# Fitting a nanobody to an ArnR1-like winged-helix protein

How can a binder cover a greasy patch that has charges all around it? Burying nonpolar side chains is favorable, but stripping water from a lysine or glutamate is costly unless a polar partner replaces it. This is the problem posed by a largely helical site on our target, an ArnR1-like winged helix-turn-helix domain-containing protein from Caldisphaera.

Target sequence: MVILVEQKKNRSRVKIYLDILETIEKEDKARLTRIMYNANIPYDRLLKYIDELKQKEIINEINDGDNRYYILTNKGKEFVKELKKIDSFLRGFGLSL

Starting nanobody (VHH): QVQLVESGGGLVQTGGSLRLSCAASGRTLSSYGTGWFRQAPGKEREFVSSITAILDLTFYANSVKGRFTISRDNAKNTVYLQMNSLKAEDTAVYYCAASDNPSRVSIAPSGMDYWGQGTQVTVSS

In silico complex, binder last:
């Protein structure tokens, strides 16, 4: 037990939402599988976050044939901008969400 | 347009607990980012905790993280601050504040539009 490997903390709820929303922002429109991969969230949990974000009008679902995509609403873009400001501020002090 | 009234302050021993309440009237808090700030004598008003209108996301100052919990009860139009493991340095007047912009996440007093009158919290050894 001389060397301890510190396990990564579970992400805060704030960080999970930011990871999801940044993925959608970065890809302009994002498939669920891309969000799952990039935000590292299990499928069943991701569906719950997606449903909540849709209900709050932070994201919209668009259909293109057999494909579903998610995009940020204007409200969602504002929210991501605010979360990024706080994340950047905390990182400047060596802190994280 | 919104009026905020804090309550629940008082005298408590080190290691004790208090729950502060911020009751709102005029408008529902569900549309406002709400936060707690505190001011000790001779010091500037500092951020303690906040909860967003969107998704009820919570934020805490490092000095209170793990000890304080912010929550919202929309049915009672009230925001709470549960304060556990209180220390002498937590002694201050605690203020409830709200922001008009539901997307805003504020950790500075300048980001808040409405303020309560404050409630005194005193932690004695």
């Amino acid at each position: 037990m001389v060397i301890l490997v510190e396990q990564k903390k579970n992400r805060s709820r704030v960080k999970i939402y930011l990871d999801i929303l940044e993925t959608i922002e970065k890809e302009d429109k994002a498939r669920l599988t891309r969000i799952m991969y990039n935000a590292n969230i299990p499928y069943d949990r991701l569906l719950k976050y997606i449903d909540e974000l849709k209900q709050k009008e932070i994201i919209n679902e668009i259909n293109d044939g057999d494909n579903r995509y998610y995009i940020l609403t204007n409200k969602g873009k504002e929210f991501v901008k605010e979360l990024k400001k706080i994340d950047s501020f905390l990182r400047g002090f060596g802190l994280s969400l | 347009q919104v009026q905020l009234v804090e309550s629940g302050g008082g005298l408590v021993q080190t290691g004790g607990s208090l729950r502060l309440s911020c009751a709102a009237s005029g408008r529902t808090l569900s549309s406002y980012g709400t936060g707690w700030f505190r001011q000790a004598p001779g010091k500037e008003r500092e951020f303690v905790s906040s909860i967003t209108a969107i998704l009820d996301l919570t934020f805490y100052a490092n000095s209170v993280k793990g000890r304080f919990t912010i929550s919202r009860d929309n049915a009672k139009n009230t925001v709470y601050l549960q304060m556990n493991s209180l220390k002498a340095e937590d002694t201050a007047v605690y203020y409830c504040a709200a922001s008009d912009n539901p997307s805003r996440v504020s950790i500075a007093p300048s980001g808040m539009d409405y303020w309560g009158q404050g409630t005194q919290v005193t932690v004695s050894s």

Every structure and binding outcome here is computed, and none has been measured. Residues are numbered sequentially along each chain, without an antibody numbering scheme.

All mutations are in the nanobody, which meets the target mainly through its CDR2 and CDR3 loops. Each variant is built from and compared with the template, meaning the best design so far.

## 1. What does p.Leu55Phe do in CDR2?

Result: The variant is expected to be a weaker binder. Leu55 lies against the target's Tyr17, Glu52, Lys56 and Phe79, and its backbone hydrogen-bonds to Arg13. Phenylalanine yields no reliable model of the complex, perhaps because a rigid ring fits this space poorly. The starting design remains the template.

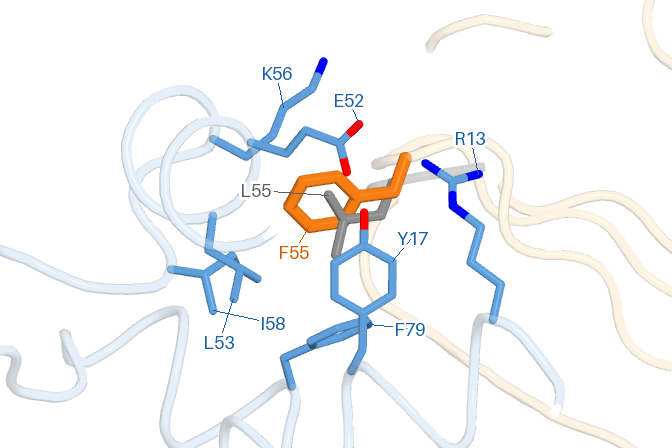
The p.Leu55Phe mutation near target Arg13, Tyr17 and Phe79, with the old side chain gray, the new one orange and target residues blue. Only one of the repeated predictions is pictured each time, with dashes for its possible hydrogen bonds; a bond that most other predictions lack is treated as absent in the text.

## 2. How does p.Arg104Ser in CDR3 fare?

Result: A weaker binder is expected, and the mutation is dropped. Arg104 only grazes the target's Glu82, yet with serine the nanobody cannot be placed reliably. Losing a positive charge near a glutamate might matter, but so slight a contact explains little.

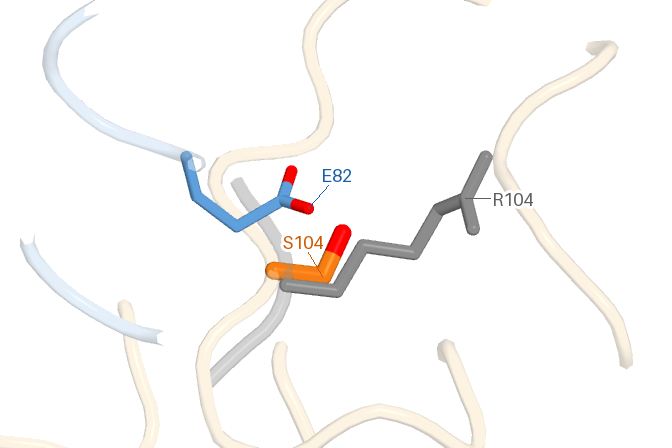
The p.Arg104Ser mutation with target Glu82.

## 3. What follows from p.Leu57Ile + p.Thr58Val in CDR2?

Result: The pair is expected to make a weaker binder and is set aside. Leu57 nestles among the target's Arg13, Val14, Tyr17, Phe79 and Leu83, while Thr58 just brushes Val14. The variant's position is uncertain. Isoleucine branches nearer the backbone and may fill the space differently, though the loss of threonine's hydroxyl could also contribute.

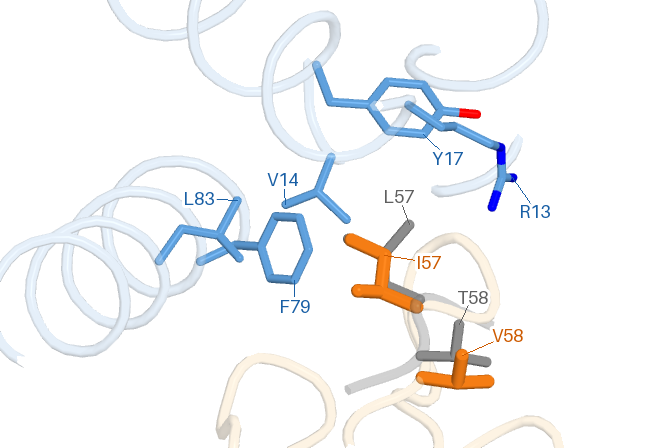
The p.Leu57Ile + p.Thr58Val mutations beside target Arg13, Val14, Tyr17, Phe79 and Leu83.

## 4. What about p.Leu55Phe + p.Leu57Ile + p.Ser103Gly?

Result: This variant is expected to be a weaker binder, so the template stands. Both CDR2 leucines are reshaped, and CDR3 loses the serine side chain that rests on the target's Glu78 and Phe79. No dependable complex emerges. Since p.Leu55Phe is unfavorable alone, we learn little about the other mutations.

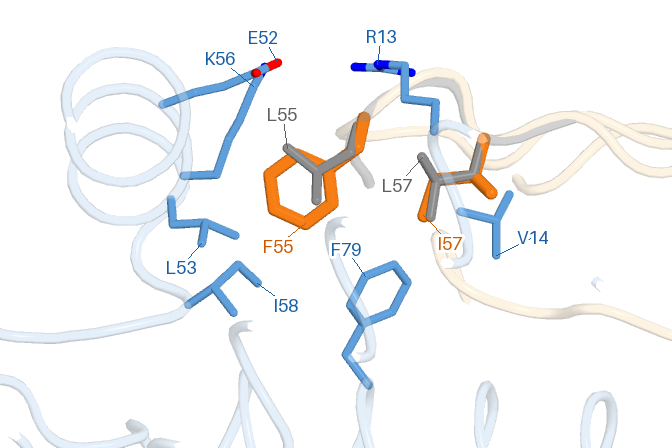
The p.Leu55Phe + p.Leu57Ile mutations, overlaid on the template's pose, near target Arg13, Val14 and Phe79.

## 5. What happens with p.Asn101Leu in CDR3?

Result: The expectation is a weaker binder, and asparagine stays. Asn101 lightly touches the target's Glu78, whereas the leucine variant has no well-defined placement. An amide can donate a hydrogen bond to a carboxylate and leucine cannot, so this spot may prefer a polar group.

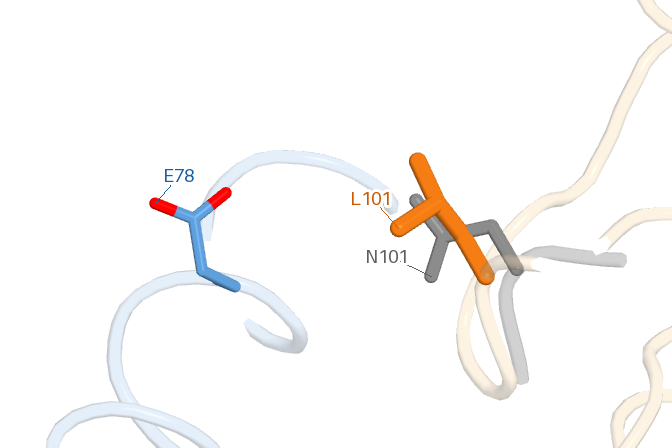
The p.Asn101Leu mutation with target Glu78.

## 6. What is the effect of p.Leu55His + p.Leu57Glu?

Result: The variant is expected to be a weaker binder and is discarded. Both leucines cover the target's Tyr17 and Phe79, and with polar replacements the docking becomes uncertain. Burying histidine or glutamate against those rings is probably costly, although their separate effects are unknown.

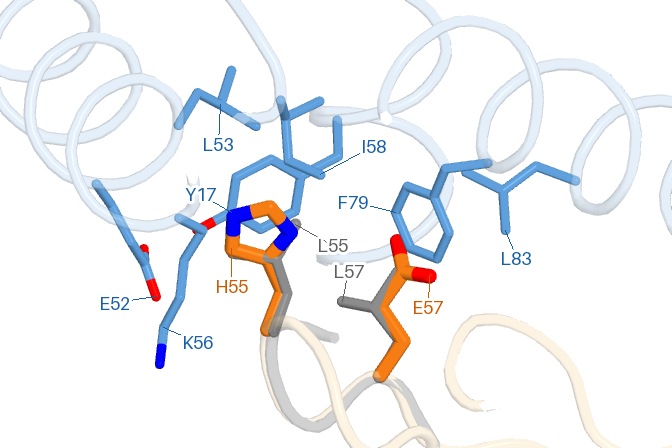
The p.Leu55His + p.Leu57Glu mutations, overlaid on the template's pose, near target Tyr17, Phe79 and Leu83.

## 7. How does CDR3 respond to p.Ser103Asn + p.Val105Leu?

Result: We expect a weaker binder, and neither mutation is kept. Ser103 meets the target's Glu78 and Phe79, and Val105 meets Glu82 and Ile86. Both replacements are larger and branch farther from the backbone. Either might disturb the loop's fit, but no trustworthy structure is available to check.

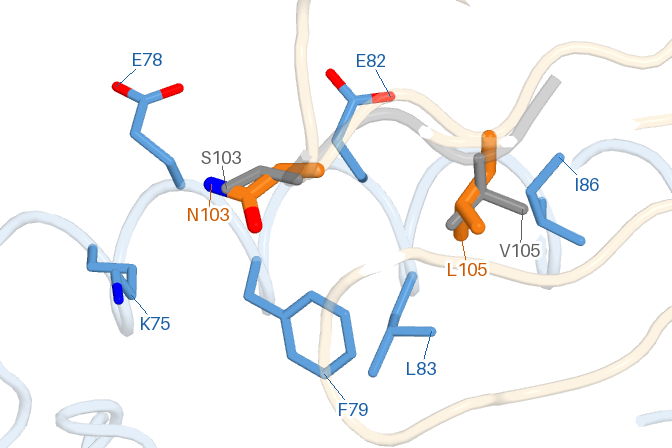
The p.Ser103Asn + p.Val105Leu mutations along target Glu78, Phe79, Glu82 and Ile86.

## 8. Where does p.Phe59Trp + p.Ser103Gly + p.Ile107Asp lead?

Result: It leads to an expected weaker binder, leaving the template unchanged. Phe59 in CDR2 touches the target's Val14 and Ile86, while Ile107 in CDR3 covers Ile86 and Phe89. The variant's contacts cannot be read with confidence. Aspartate on this greasy surface is a plausible culprit, but so are the bulkier ring at 59 and the missing side chain at 103.

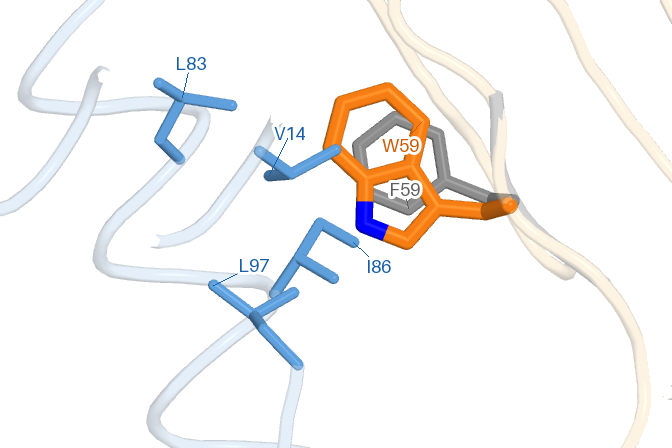
The p.Phe59Trp mutation, overlaid on the template's pose, near target Val14, Leu83 and Ile86.

## 9. What does p.Ile107Thr do alone?

Result: It is expected to give a weaker binder, so isoleucine stays. Threonine keeps the branching but offers the target's Ile86 and Phe89 less carbon and a hydroxyl. The model settles on no clear arrangement, which suggests that this patch wants nonpolar cover.

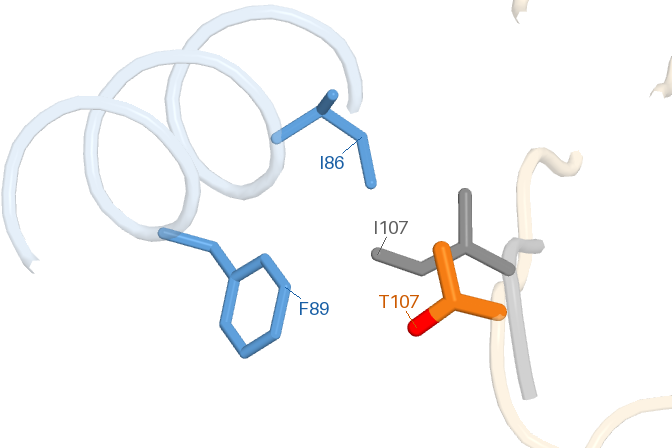
The p.Ile107Thr mutation, overlaid on the template's pose, with target Ile86 and Phe89.

## 10. What does p.Leu57Phe do alone?

Result: This variant is expected to be a stronger binder and becomes the template. Phe57 has the same target neighbors as leucine: Arg13, Val14, Tyr17, Phe79 and Leu83. Its broad ring probably fills their hollow more completely and suits the aromatic residues there. The gain comes despite the nanobody's Phe59 losing touch with target Val14.

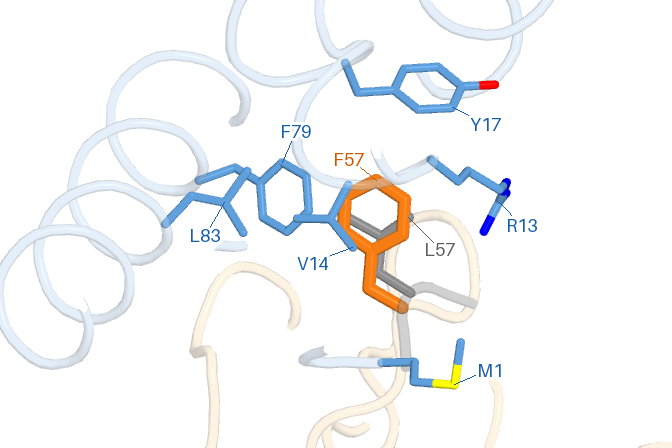
The p.Leu57Phe mutation among target Arg13, Val14, Tyr17, Phe79 and Leu83.

## 11. What comes of p.Ser31Asn + p.Ser103Val + p.Ala108Ser?

Result: A stronger binder is expected, and all three mutations enter the template. Ser103 was hydrogen-bonding to the backbone of the target's Lys75. Valine gives up that bond and packs against Lys75, Glu78 and Phe79. Elsewhere, the backbone of nanobody Val105 gains a hydrogen bond to Glu82, while nanobody Ile54 loses contact with Lys75.

Positions 31 in CDR1 and 108 in CDR3 make no lasting target contact before or after. Nonpolar packing at 103 is therefore the likeliest explanation, though no variant isolates it.

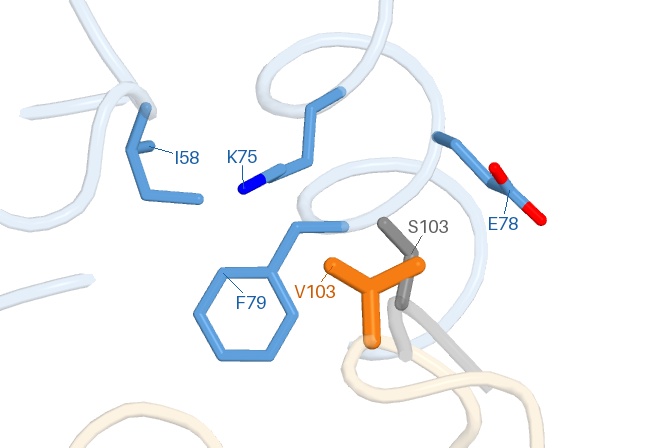
The p.Ser103Val mutation beside target Lys75, Glu78 and Phe79.

## 12. How does p.Leu55Arg + p.Arg104Tyr compare?

Result: It is expected to be a much weaker binder and is dropped. Leu55 lies on the target's Tyr17, Glu52 and Phe79, while Arg104 skims Glu82. The variant has no credible docked structure. Arginine at 55 could in principle pair with Glu52, but it also brings charge close to target Arg13 and Lys56. Tyrosine at 104 may share the blame.

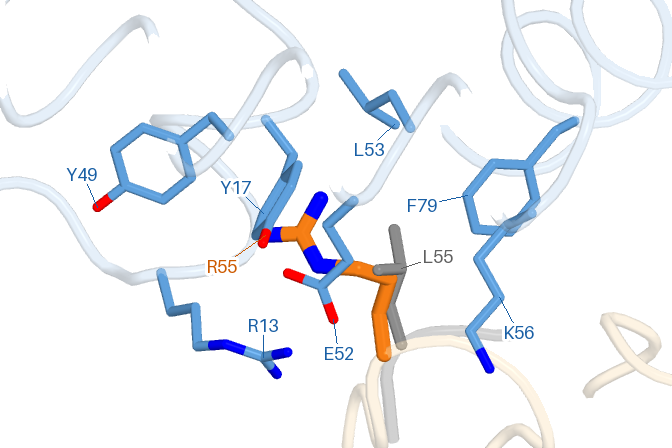
The p.Leu55Arg mutation, overlaid on the template's pose, near target Arg13, Tyr17, Glu52 and Lys56.

## 13. What happens with p.Phe57Leu + p.Val103Arg?

Result: The expected binder is much weaker, and the template holds. Position 57 loses the ring favored in variant 10. At 103, a long cation replaces the compact valine against the target's Lys75, Glu78 and Phe79. Both mutations may spoil packing around Phe79, though the complex is too uncertain to show it.

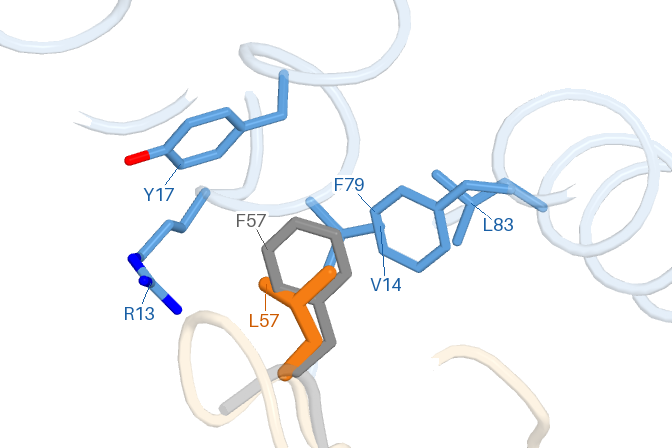
The p.Phe57Leu mutation, overlaid on the template's pose, near target Tyr17, Phe79 and Leu83.

## 14. What about p.Phe57Tyr + p.Ile107Ala?

Result: Together they are expected to make a much weaker binder, and neither is kept. Tyrosine adds a hydroxyl in the largely nonpolar hollow by the target's Val14 and Leu83. Alanine removes most of the side chain covering Ile86 and Phe89. Either could explain why no convincing binding mode appears.

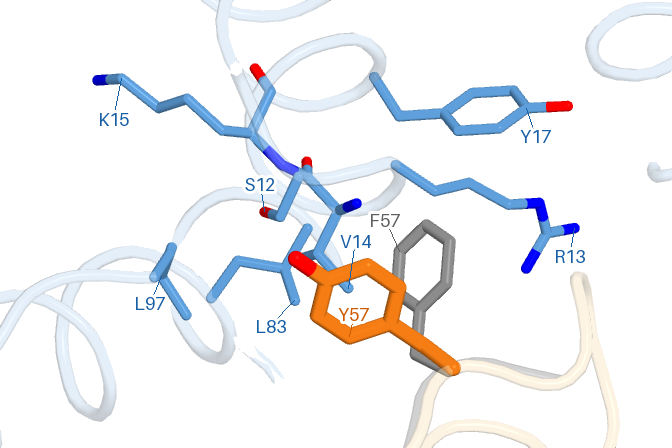
The p.Phe57Tyr mutation, overlaid on the template's pose, near target Val14, Tyr17 and Leu83.

## 15. What does p.Val105Ile do in CDR3?

Result: The variant is expected to be about as strong a binder as the template, so valine stays. Isoleucine preserves the backbone hydrogen bond to the target's Glu82 and the packing on Glu82 and Ile86, and it also reaches Leu83. There seems to be room for the extra carbon, but an added contact need not bring a benefit.

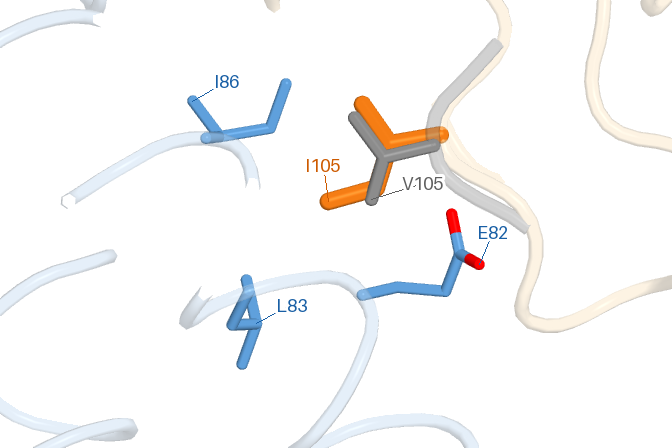
The p.Val105Ile mutation beside target Glu82, Leu83 and Ile86.

## 16. What follows from p.Phe57Gln + p.Val105Glu?

Result: A much weaker binder is expected, and the pair is discarded. Glutamine puts a polar amide where the ring met the target's Tyr17, Phe79 and Leu83. Glutamate brings negative charge to a position touching Glu82 and Ile86. The nanobody's placement becomes unreliable, plausibly through lost packing, charge repulsion or both.

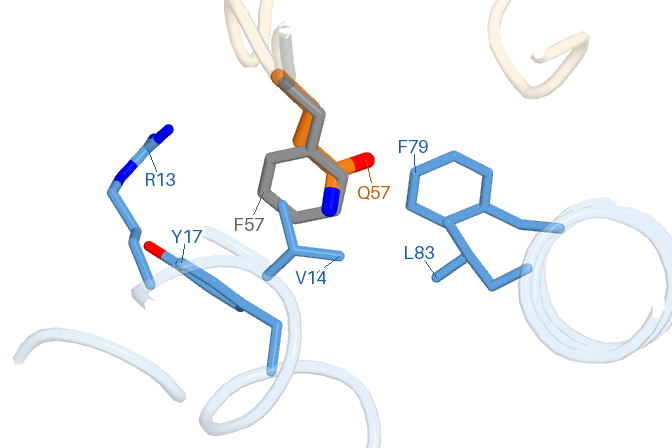
The p.Phe57Gln mutation, overlaid on the template's pose, near target Tyr17, Phe79 and Leu83.

## 17. How does p.Asn101Leu + p.Ile107Thr fare on this template?

Result: It is expected to be a much weaker binder and is not kept. Asn101 now hydrogen-bonds to the target's Glu78, which leucine merely grazes. Thr107 still touches Ile86 and Phe89, but with a smaller, more polar side chain. Each mutation was unfavorable alone on the starting design, so both probably contribute.

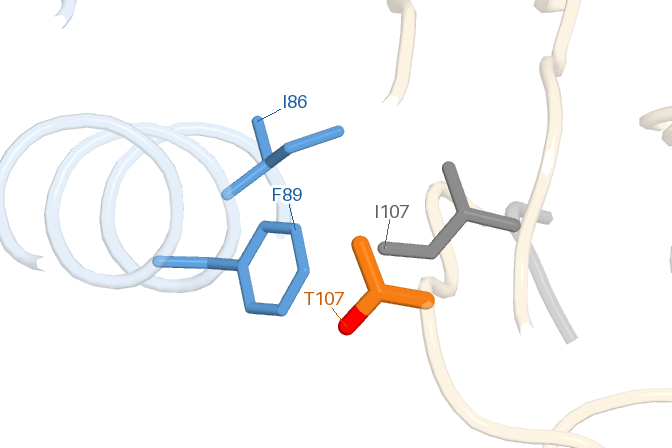
The p.Ile107Thr mutation with target Ile86 and Phe89.

## 18. What is the effect of p.Arg104Ser + p.Ser106Ala?

Result: The variant is expected to be a stronger binder and becomes the template. Ser104, like arginine, only brushes the target's Glu82, and position 106 has no steady contact with either side chain. Between them, Val105 gains contact with target Leu83, so the loop may sit slightly differently.

The contacts do not fully explain the gain. Since p.Arg104Ser alone was unfavorable in variant 2, the difference may come from Ala106 or from the changed template.

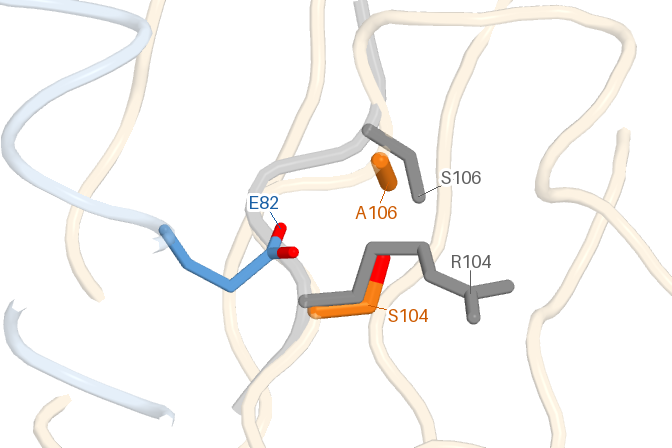
The p.Arg104Ser + p.Ser106Ala mutations with target Glu82.

## What the predictions favor

The best design is variant 18, carrying p.Ser31Asn + p.Leu57Phe + p.Ser103Val + p.Arg104Ser + p.Ser106Ala + p.Ala108Ser. It is expected to be a much stronger binder than the starting design, although its modelled interface is only moderately certain.

Final sequence: QVQLVESGGGLVQTGGSLRLSCAASGRTLSNYGTGWFRQAPGKEREFVSSITAILDFTFYANSVKGRFTISRDNAKNTVYLQMNSLKAEDTAVYYCAASDNPVSVAISPSGMDYWGQGTQVTVSS

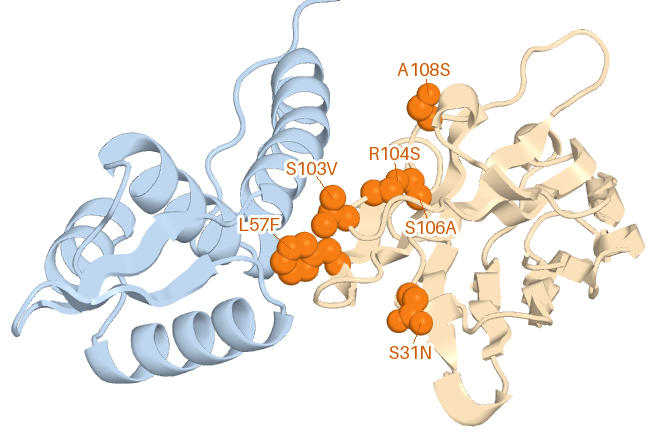
The final complex, with the target pale blue, the nanobody pale orange and side chains that differ from the start as orange spheres.

The predictions favor nonpolar side chains of particular shapes around the target's Phe79. In CDR2, the clearest preferences are phenylalanine at 57, in the hollow lined by target Val14, Tyr17, Phe79 and Leu83, and leucine at 55, with its backbone bonded to target Arg13. The nanobody's Ile54 and Phe59 extend this cover, though neither is tested alone.

In CDR3, the favored pattern is valine at 103 against target Phe79, valine or isoleucine at 105 with its backbone bonded to target Glu82, and isoleucine at 107 over target Ile86. Position 101 favors asparagine, a polar partner for target Glu78. Serine at 104 and alanine at 106 are supported only as a pair.

The predictions argue against phenylalanine at 55, leucine at 101 and threonine at 107. Charged side chains at 55, 57, 103, 105 and 107 also look best avoided, although that evidence comes from combined mutations. The charges around this site appear better met by hydrogen bonds, with the nonpolar surface between them kept closely covered.